Engineer: The target is chorismate mutase from Alphaproteobacteria.

Target sequence: MKKCRTLNEVRKNIDTIDNQIVKLLIKRSSFVLQATYFKTKKSQLIDRRRIGKIIDRVRSIAKKNKLEPIIAEKIFRRMIDQFIALETKEFSRINKKR

Starting minibinder: SDEEFIAWLRNQIRSLRRRIEEIEAASESASGSEAAENARIVKALKRMKRNLERILEKEEAKQN

Co-folded model of the target and the binder:
């Protein structure tokens, strides 16, 4: 972890990390969108068992690395909600007759 | 890193191009309903590819 001497240095490092986070969101979005053509029913867009497994995993990773697990959980739940909305729009485009 | 992200983008665009070509080729021998379904999937894959291409163009512009 880089040691910072000023608030401006802290903020510059956070900006760099935020850029990296957005790039990971782009990667995740690409795979989420690709998943839509494997799905034939709208009920497949919200998989509560899969969501639970994702949350358990990210909470575990957070705990092992000294991040409060609730921070990871709350962020990932909101992210998943947004990607379900994205996936729903794409599913409708692909399957608009059915 | 930025370089790894650019490489990832290029690989994904290449993979999407191949999948589009494969589905288009398969559609030449498909039934009417299968061909229509494949056309919708190809349209979606082309949209994803164009979006990644725009992102790649922006990323490459930052390297200059």
């Amino acid at each position: 972890m880089k040691k910072c001497r000023t608030l401006n240095e802290v903020r510059k490092n956070i900006d760099t990390i935020d850029n990296q986070i957005v790039k990971l969101l782009i990667k995740r979005s690409s795979f989420v969108l690709q998943a839509t053509y494997f799905k034939t029913k709208k009920s497949q867009l919200i998989d509560r068992r899969r969501i639970g497994k994702i949350i358990d995993r990210v909470r575990s990773i957070a705990k092992k690395n000294k991040l409060e697990p609730i921070i990871a959980e709350k962020i990932f739940r909101r992210m998943i909600d947004q990607f379900i909305a994205l996936e729903t729009k794409e599913f409708s485009r692909i399957n608009k007759k059915r | 890193s930025d370089e790894e992200f650019i490489a990832w983008l290029r690989n994904q665009i290449r993979s999407l191009r191949r999948r589009i070509e494969e589905i288009e080729a398969a559609s030449e021998s498909a039934s009417g309903s299968e061909a229509a379904e494949n056309a919708r999937i190809v349209k979606a894959l082309k949209r994803m590819k164009r979006n990644l291409e725009r992102i790649l163009e922006k990323e490459e512009a930052k390297q200059n």

Analyst: Every structure here, and every gain, loss or lack of change, is computed rather than measured.

Engineer: What does A44G/N51W do in the binder's second helix?

Analyst: It improves predicted binding. A44 rests against target I94, whereas G44 makes a backbone hydrogen bond to target Y37. N51 has no steady partner, but the large tryptophan reaches target I26 and S29. Binder R40 also gains a hydrogen bond to target N95. Either mutation could be responsible, and both carry forward.

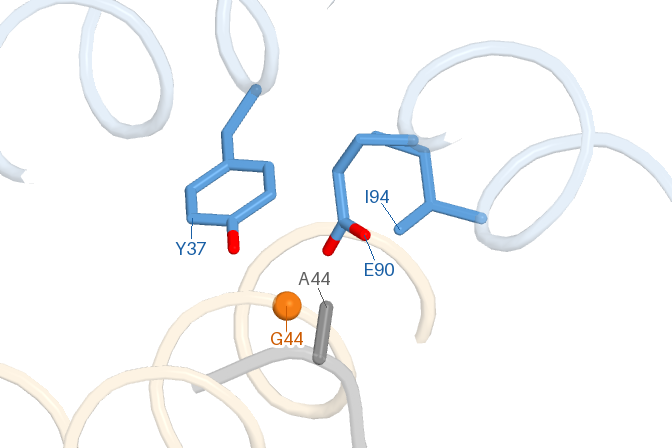
A44G beside target Y37, E90 and I94, with the old side chain gray, the new one orange and target residues blue. The close-ups each come from a single predicted structure, whose polar contacts are dashed; the text goes by what most predictions agree on, which may be fewer bonds.

Engineer: And adding K43Y/M48L on that helix?

Analyst: Predicted binding improves again. K43 only grazes target R93 and K97, while tyrosine lies against target I94, plausibly a better match than lysine near positive charges. L48 keeps methionine's contacts with target S30, Q34 and Y37, but loses L33. The pair joins the best design so far.

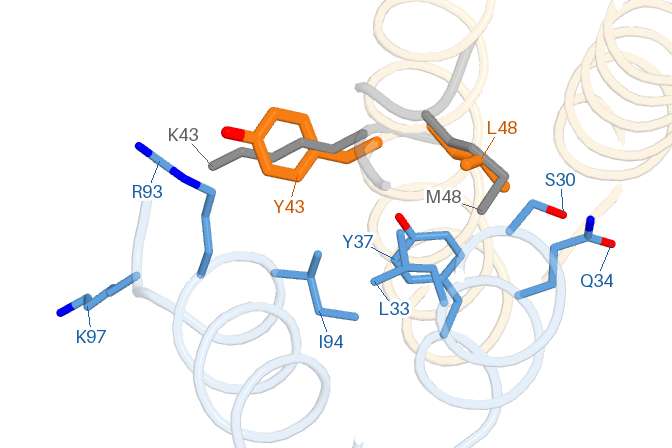
M48L and K43Y with target S30, Q34, Y37 and I94.

Engineer: What about G44L/R47Y/L52V?

Analyst: Predicted binding is greatly reduced, so these are dropped. No reliable complex emerges, leaving the new contacts unknown. Leucine may crowd the close approach of G44 to target Y37, and tyrosine cannot keep R47's salt bridge to target E90. L52 only skims the target beforehand.

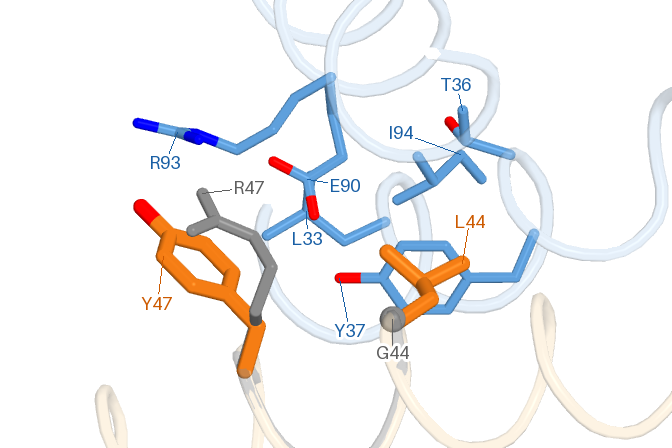
R47Y and G44L overlaid on the earlier pose, near target Y37, E90 and R93.

Engineer: How does D2E/R40Y fare?

Analyst: It reduces predicted binding and is not kept. In the first helix, D2 forms a salt bridge with target K23, which the longer glutamate hardly contacts despite having the same charge. Y40 lies against target I94 and R98 but lacks arginine's hydrogen bonds to the backbone of target Y37 and K39.

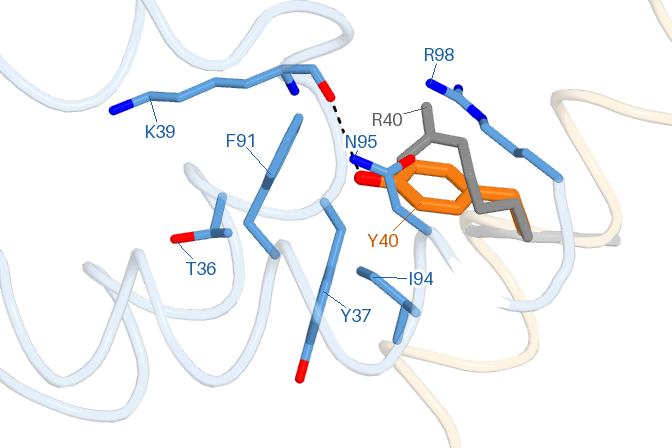
R40Y among target Y37, K39, I94 and R98.

Engineer: And S1Q/Y43L?

Analyst: Predicted binding is essentially unchanged, and neither is kept. The binder's first residue loses only a marginal contact with target K23. Leucine covers target I94 as tyrosine does, suggesting the ring is dispensable. Binder R40 loses its bond to target K39 without evident net cost.

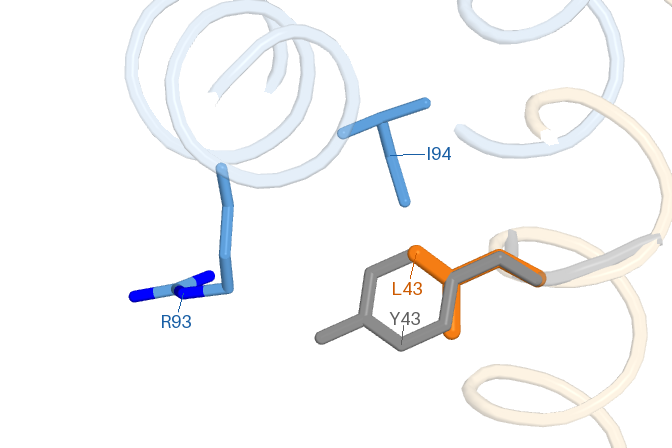
Y43L beside target R93 and I94.

Engineer: What happens with R40T/R47E?

Analyst: Predicted binding is sharply reduced, with no dependable placement, so both arginines stay. Threonine is probably too short for R40's bonds to the target backbone, and glutamate at 47 would face target E90 with a like charge.

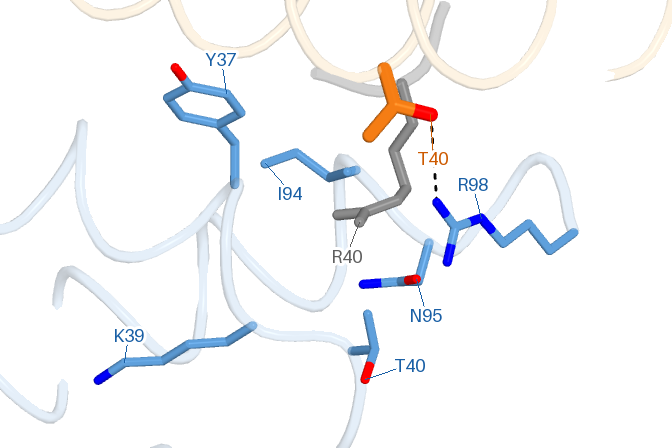
R40T near target Y37, K39 and I94.

Engineer: What about F5G/L45F/L48Y?

Analyst: This design has greatly reduced predicted binding and is discarded. Its position on the target is uncertain. Glycine removes the first-helix ring covering target K23, I26 and K27, while both leucines touching target Y37 give way to bulkier residues. The three effects cannot be separated.

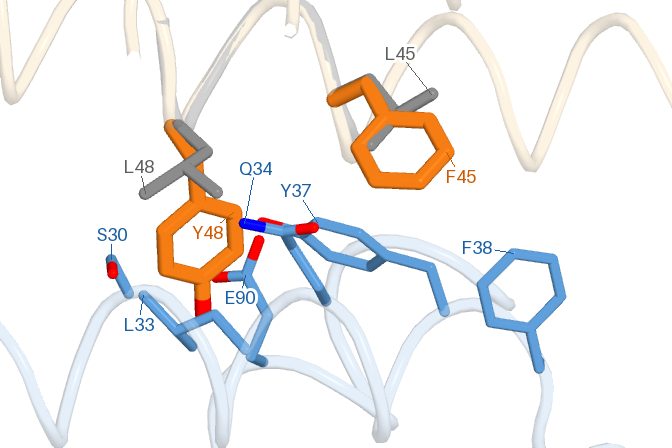
L48Y and L45F overlaid on the earlier pose, near target S30, Q34, Y37 and F38.

Engineer: And D2S/F5L in the first helix?

Analyst: Predicted binding is much reduced, so D2 and F5 remain. Serine loses the salt bridge to target K23. Leucine still meets K23 but misses target I26 and K27, and binder W51 also loses I26. This end of the interface appears to loosen.

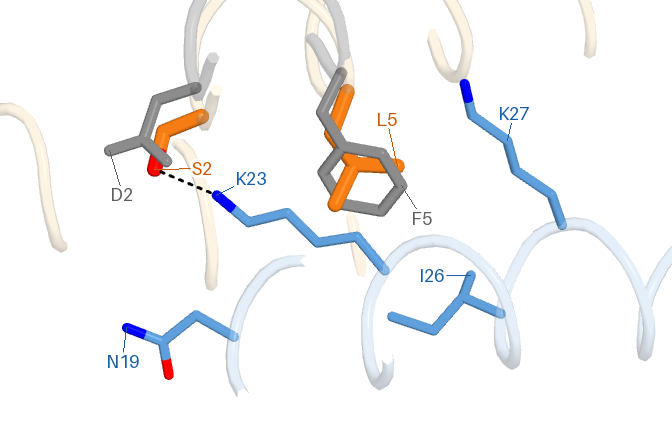
F5L and D2S with target K23, I26 and K27.

Engineer: What does R40L/R47L give?

Analyst: Reduced predicted binding, so it is set aside. L40 touches target I94, K97 and R98, but its side chain cannot hydrogen-bond. L47 gives up the salt bridge to target E90 and makes little contact. A new salt bridge from binder E37 to target R98 apparently fails to compensate.

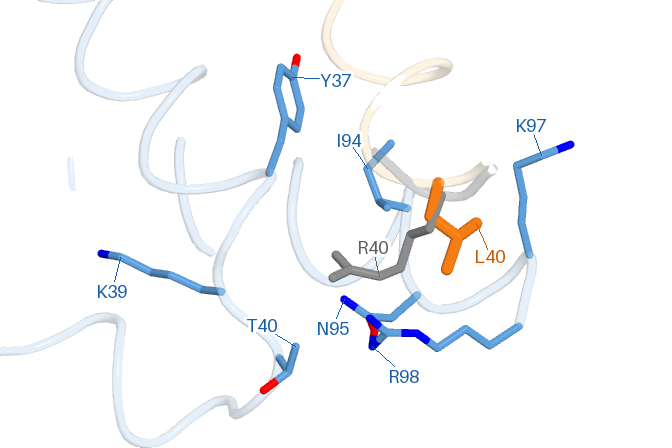
R40L among target Y37, K39, I94, K97 and R98.

Engineer: How about L16K/R47Y?

Analyst: Predicted binding is reduced, and neither carries forward. In the first helix, K16 makes fuller contact with target Q34 than leucine does. Y47 stays against target R93 but loses the E90 salt bridge, and binder I41 loses target F38. That bridge may be worth arginine's proximity to the positive R93.

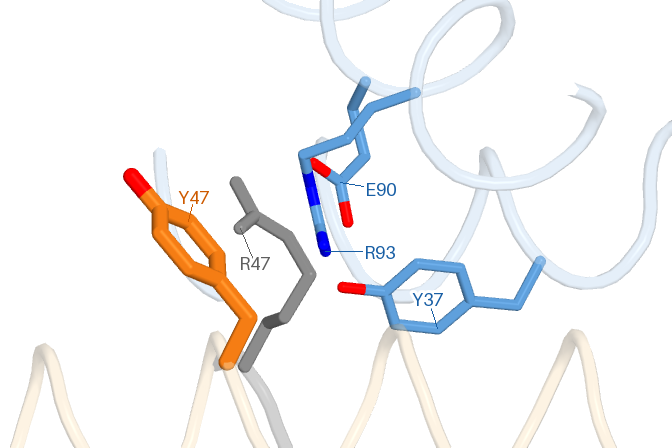
R47Y with target Y37, E90 and R93.

Engineer: And L45S/L48H?

Analyst: It strongly reduces predicted binding and is dropped. Serine scarcely reaches target Y37, which L45 covers. H48 hydrogen-bonds to target S30 but also leaves Y37, and binder I41 loses target F38. Polar side chains seem poor substitutes on this aromatic patch.

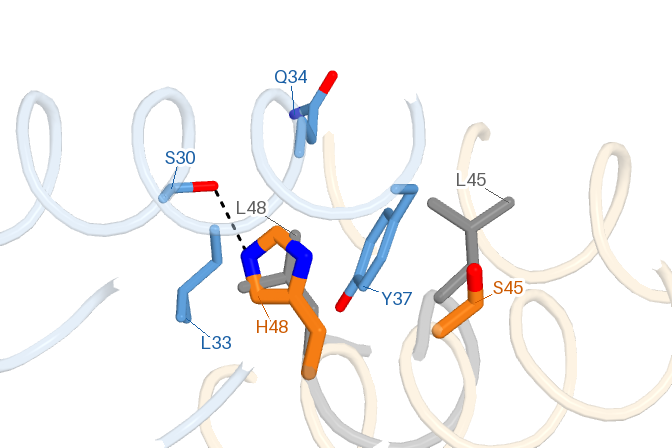
L48H and L45S facing target S30, L33, Q34 and Y37.

Engineer: What comes of D2N/L52I?

Analyst: A large reduction in predicted binding, so neither stays. Neutral asparagine cannot form D2's salt bridge with target K23. Isoleucine suits helices less well than L52, which only brushes target I26 and S30. Without a trustworthy complex, the size of the loss is unexplained.

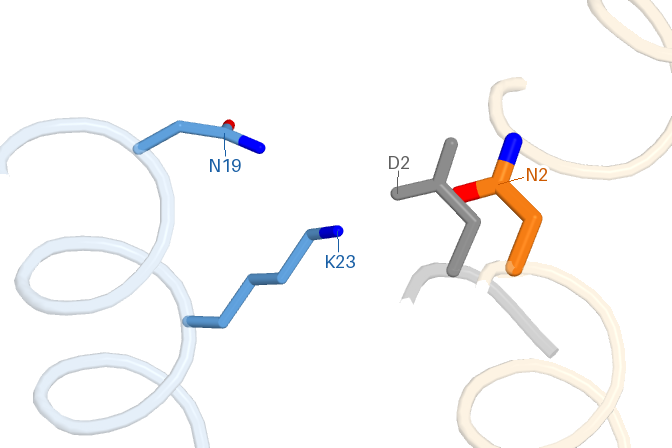
D2N overlaid on the earlier pose, beside target N19 and K23.

Engineer: And D2H/Y43Q/G44V?

Analyst: Predicted binding is greatly reduced, with no settled arrangement, and all three are dropped. The design removes the acid paired with target K23 and the ring on target I94. Branched valine may also obstruct the backbone's approach to target Y37.

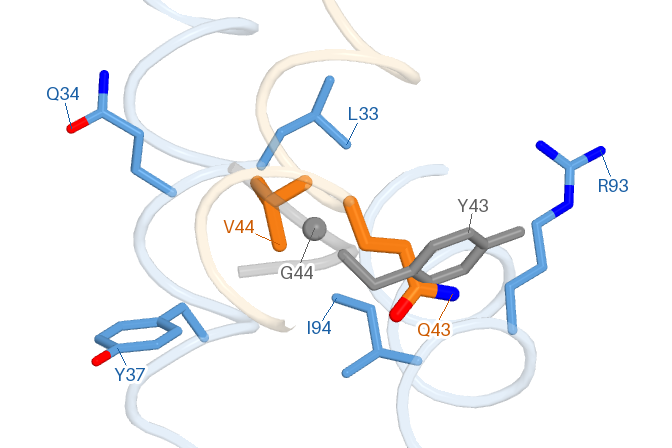
G44V and Y43Q near target Y37, R93 and I94.

Engineer: What about G44F/W51Y?

Analyst: It is rejected, with predicted binding sharply reduced. F44 touches target L33, Q34, Y37, E90 and I94, but the backbone bond to Y37 disappears, and binder R40, I41 and Y43 each lose a contact. The ring may wedge the surfaces apart. Y51 also trades tryptophan's packing against target I26 and S29 for a hydrogen bond to S29.

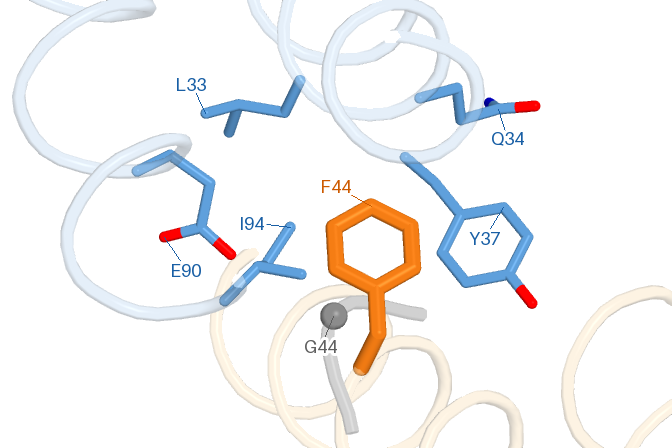
G44F among target L33, Q34, Y37, E90 and I94.

Engineer: And D2E/F5E/R40P?

Analyst: Predicted binding is greatly reduced, no credible complex emerges, and the mutations are dropped. Glutamate replaces the F5 ring that covers target K23, I26 and K27, and lengthening D2 may disturb its salt bridge to K23. Proline cannot make R40's hydrogen bonds to the target backbone and may distort the binder's second helix.

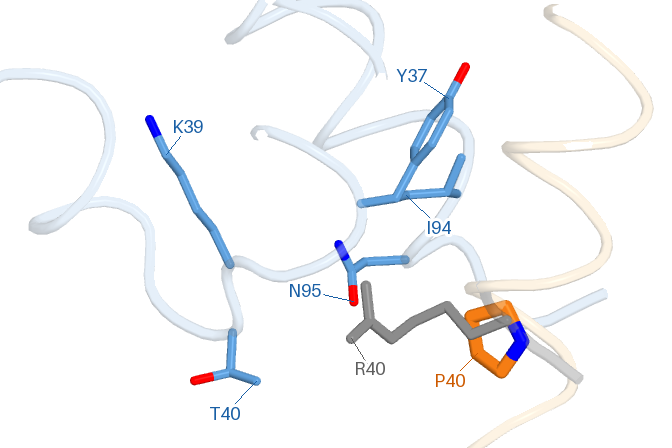
R40P overlaid on the earlier pose, near target Y37, K39 and I94.

Engineer: How does L16I/E37N/L45F do?

Analyst: Predicted binding is improved, making this the best design so far, and all three carry forward. Where L45 meets only target Y37, phenylalanine spans Q34, Y37 and F38. Binder position 16 still just grazes Q34, and binder N37 loses glutamate's faint contact with target T40. Broader aromatic packing is the likeliest cause, though L45F is not tested alone.

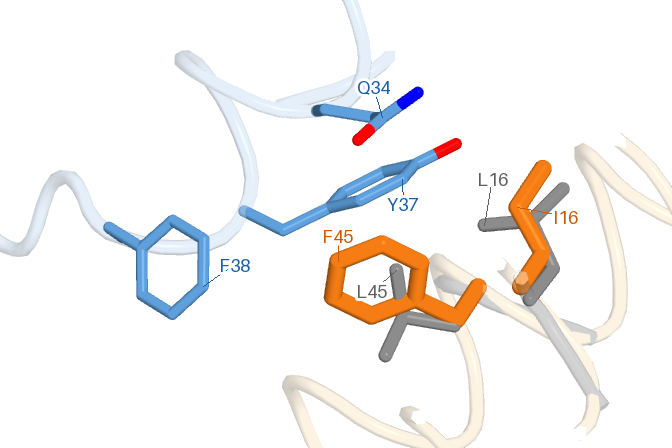
L45F and L16I with target Q34, Y37 and F38.

Engineer: What about adding E28K/Y43R?

Analyst: Predicted binding is about unchanged, so neither is kept. Binder position 28 has no steady target partner either way. R43 exchanges tyrosine's contacts with target I94 and K97 for a hydrogen bond to the I94 backbone, apparently an even trade.

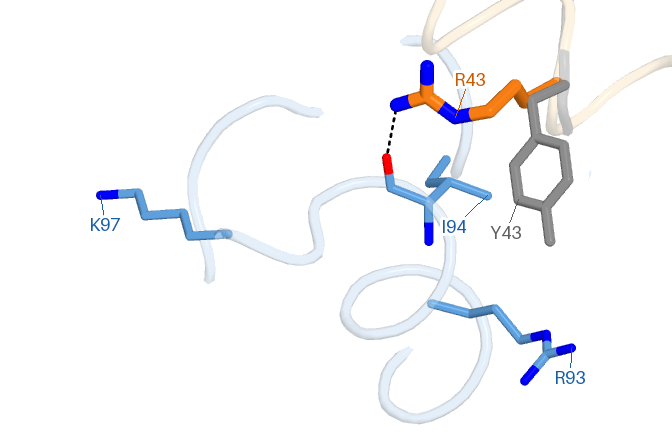
Y43R beside target R93, I94 and K97.

Engineer: And F45H/I55L?

Analyst: It reduces predicted binding and is dropped. The smaller, more polar histidine keeps target Y37 but loses Q34 and F38. L55 hardly reaches target I26, which isoleucine rests against.

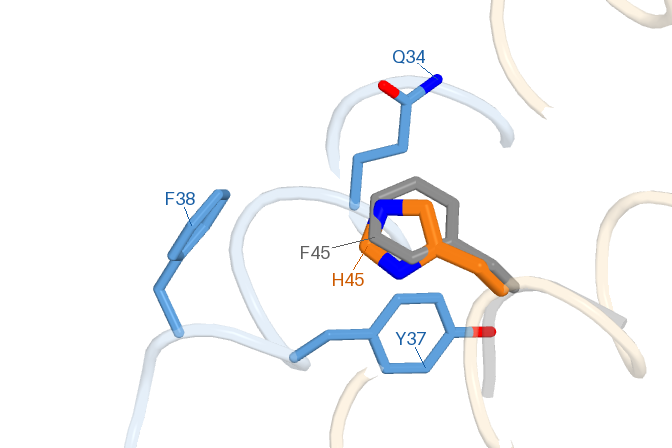
F45H with target Q34, Y37 and F38.

Engineer: What does E22G/I23L/S33E do?

Analyst: It leaves predicted binding essentially unchanged and is not adopted. None of these binder positions steadily contacts the target before or after.

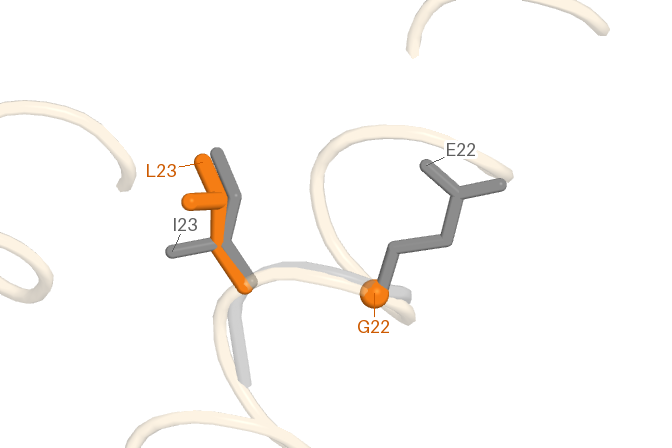
E22G and I23L, with no target residue close enough to draw.

Engineer: Which design is best overall?

Analyst: The one carrying L16I/E37N/K43Y/A44G/L45F/M48L/N51W, whose predicted binding is greatly improved over the start.

Its sequence: SDEEFIAWLRNQIRSIRRRIEEIEAASESASGSEAANNARIVYGFKRLKRWLERILEKEEAKQN

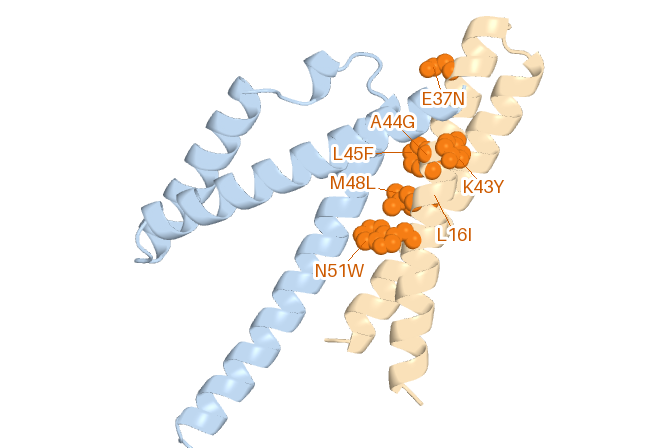
The final complex, with the target pale blue, the binder pale orange and side chains that differ from the start as orange spheres.

Engineer: What does this target want from a binder?

Analyst: The predictions favor hydrophobic packing secured by polar anchors, though grouped mutations make each position's role an inference. Binder F5, W8, W51 and I55 cover the patch around target I26, K27 and F31, while binder I41, F45 and L48 cover target Q34, Y37 and F38. Glycine at 44 lets the backbone approach target Y37. Binder D2 pairs with target K23, R47 pairs with target E90, and R40 bonds to the target backbone. Binder position 43 accepts tyrosine, leucine or arginine. The predictions disfavor bulk at 44, smaller or polar residues at 5 and 45, polar rings at 48, and replacing D2, R40 or R47.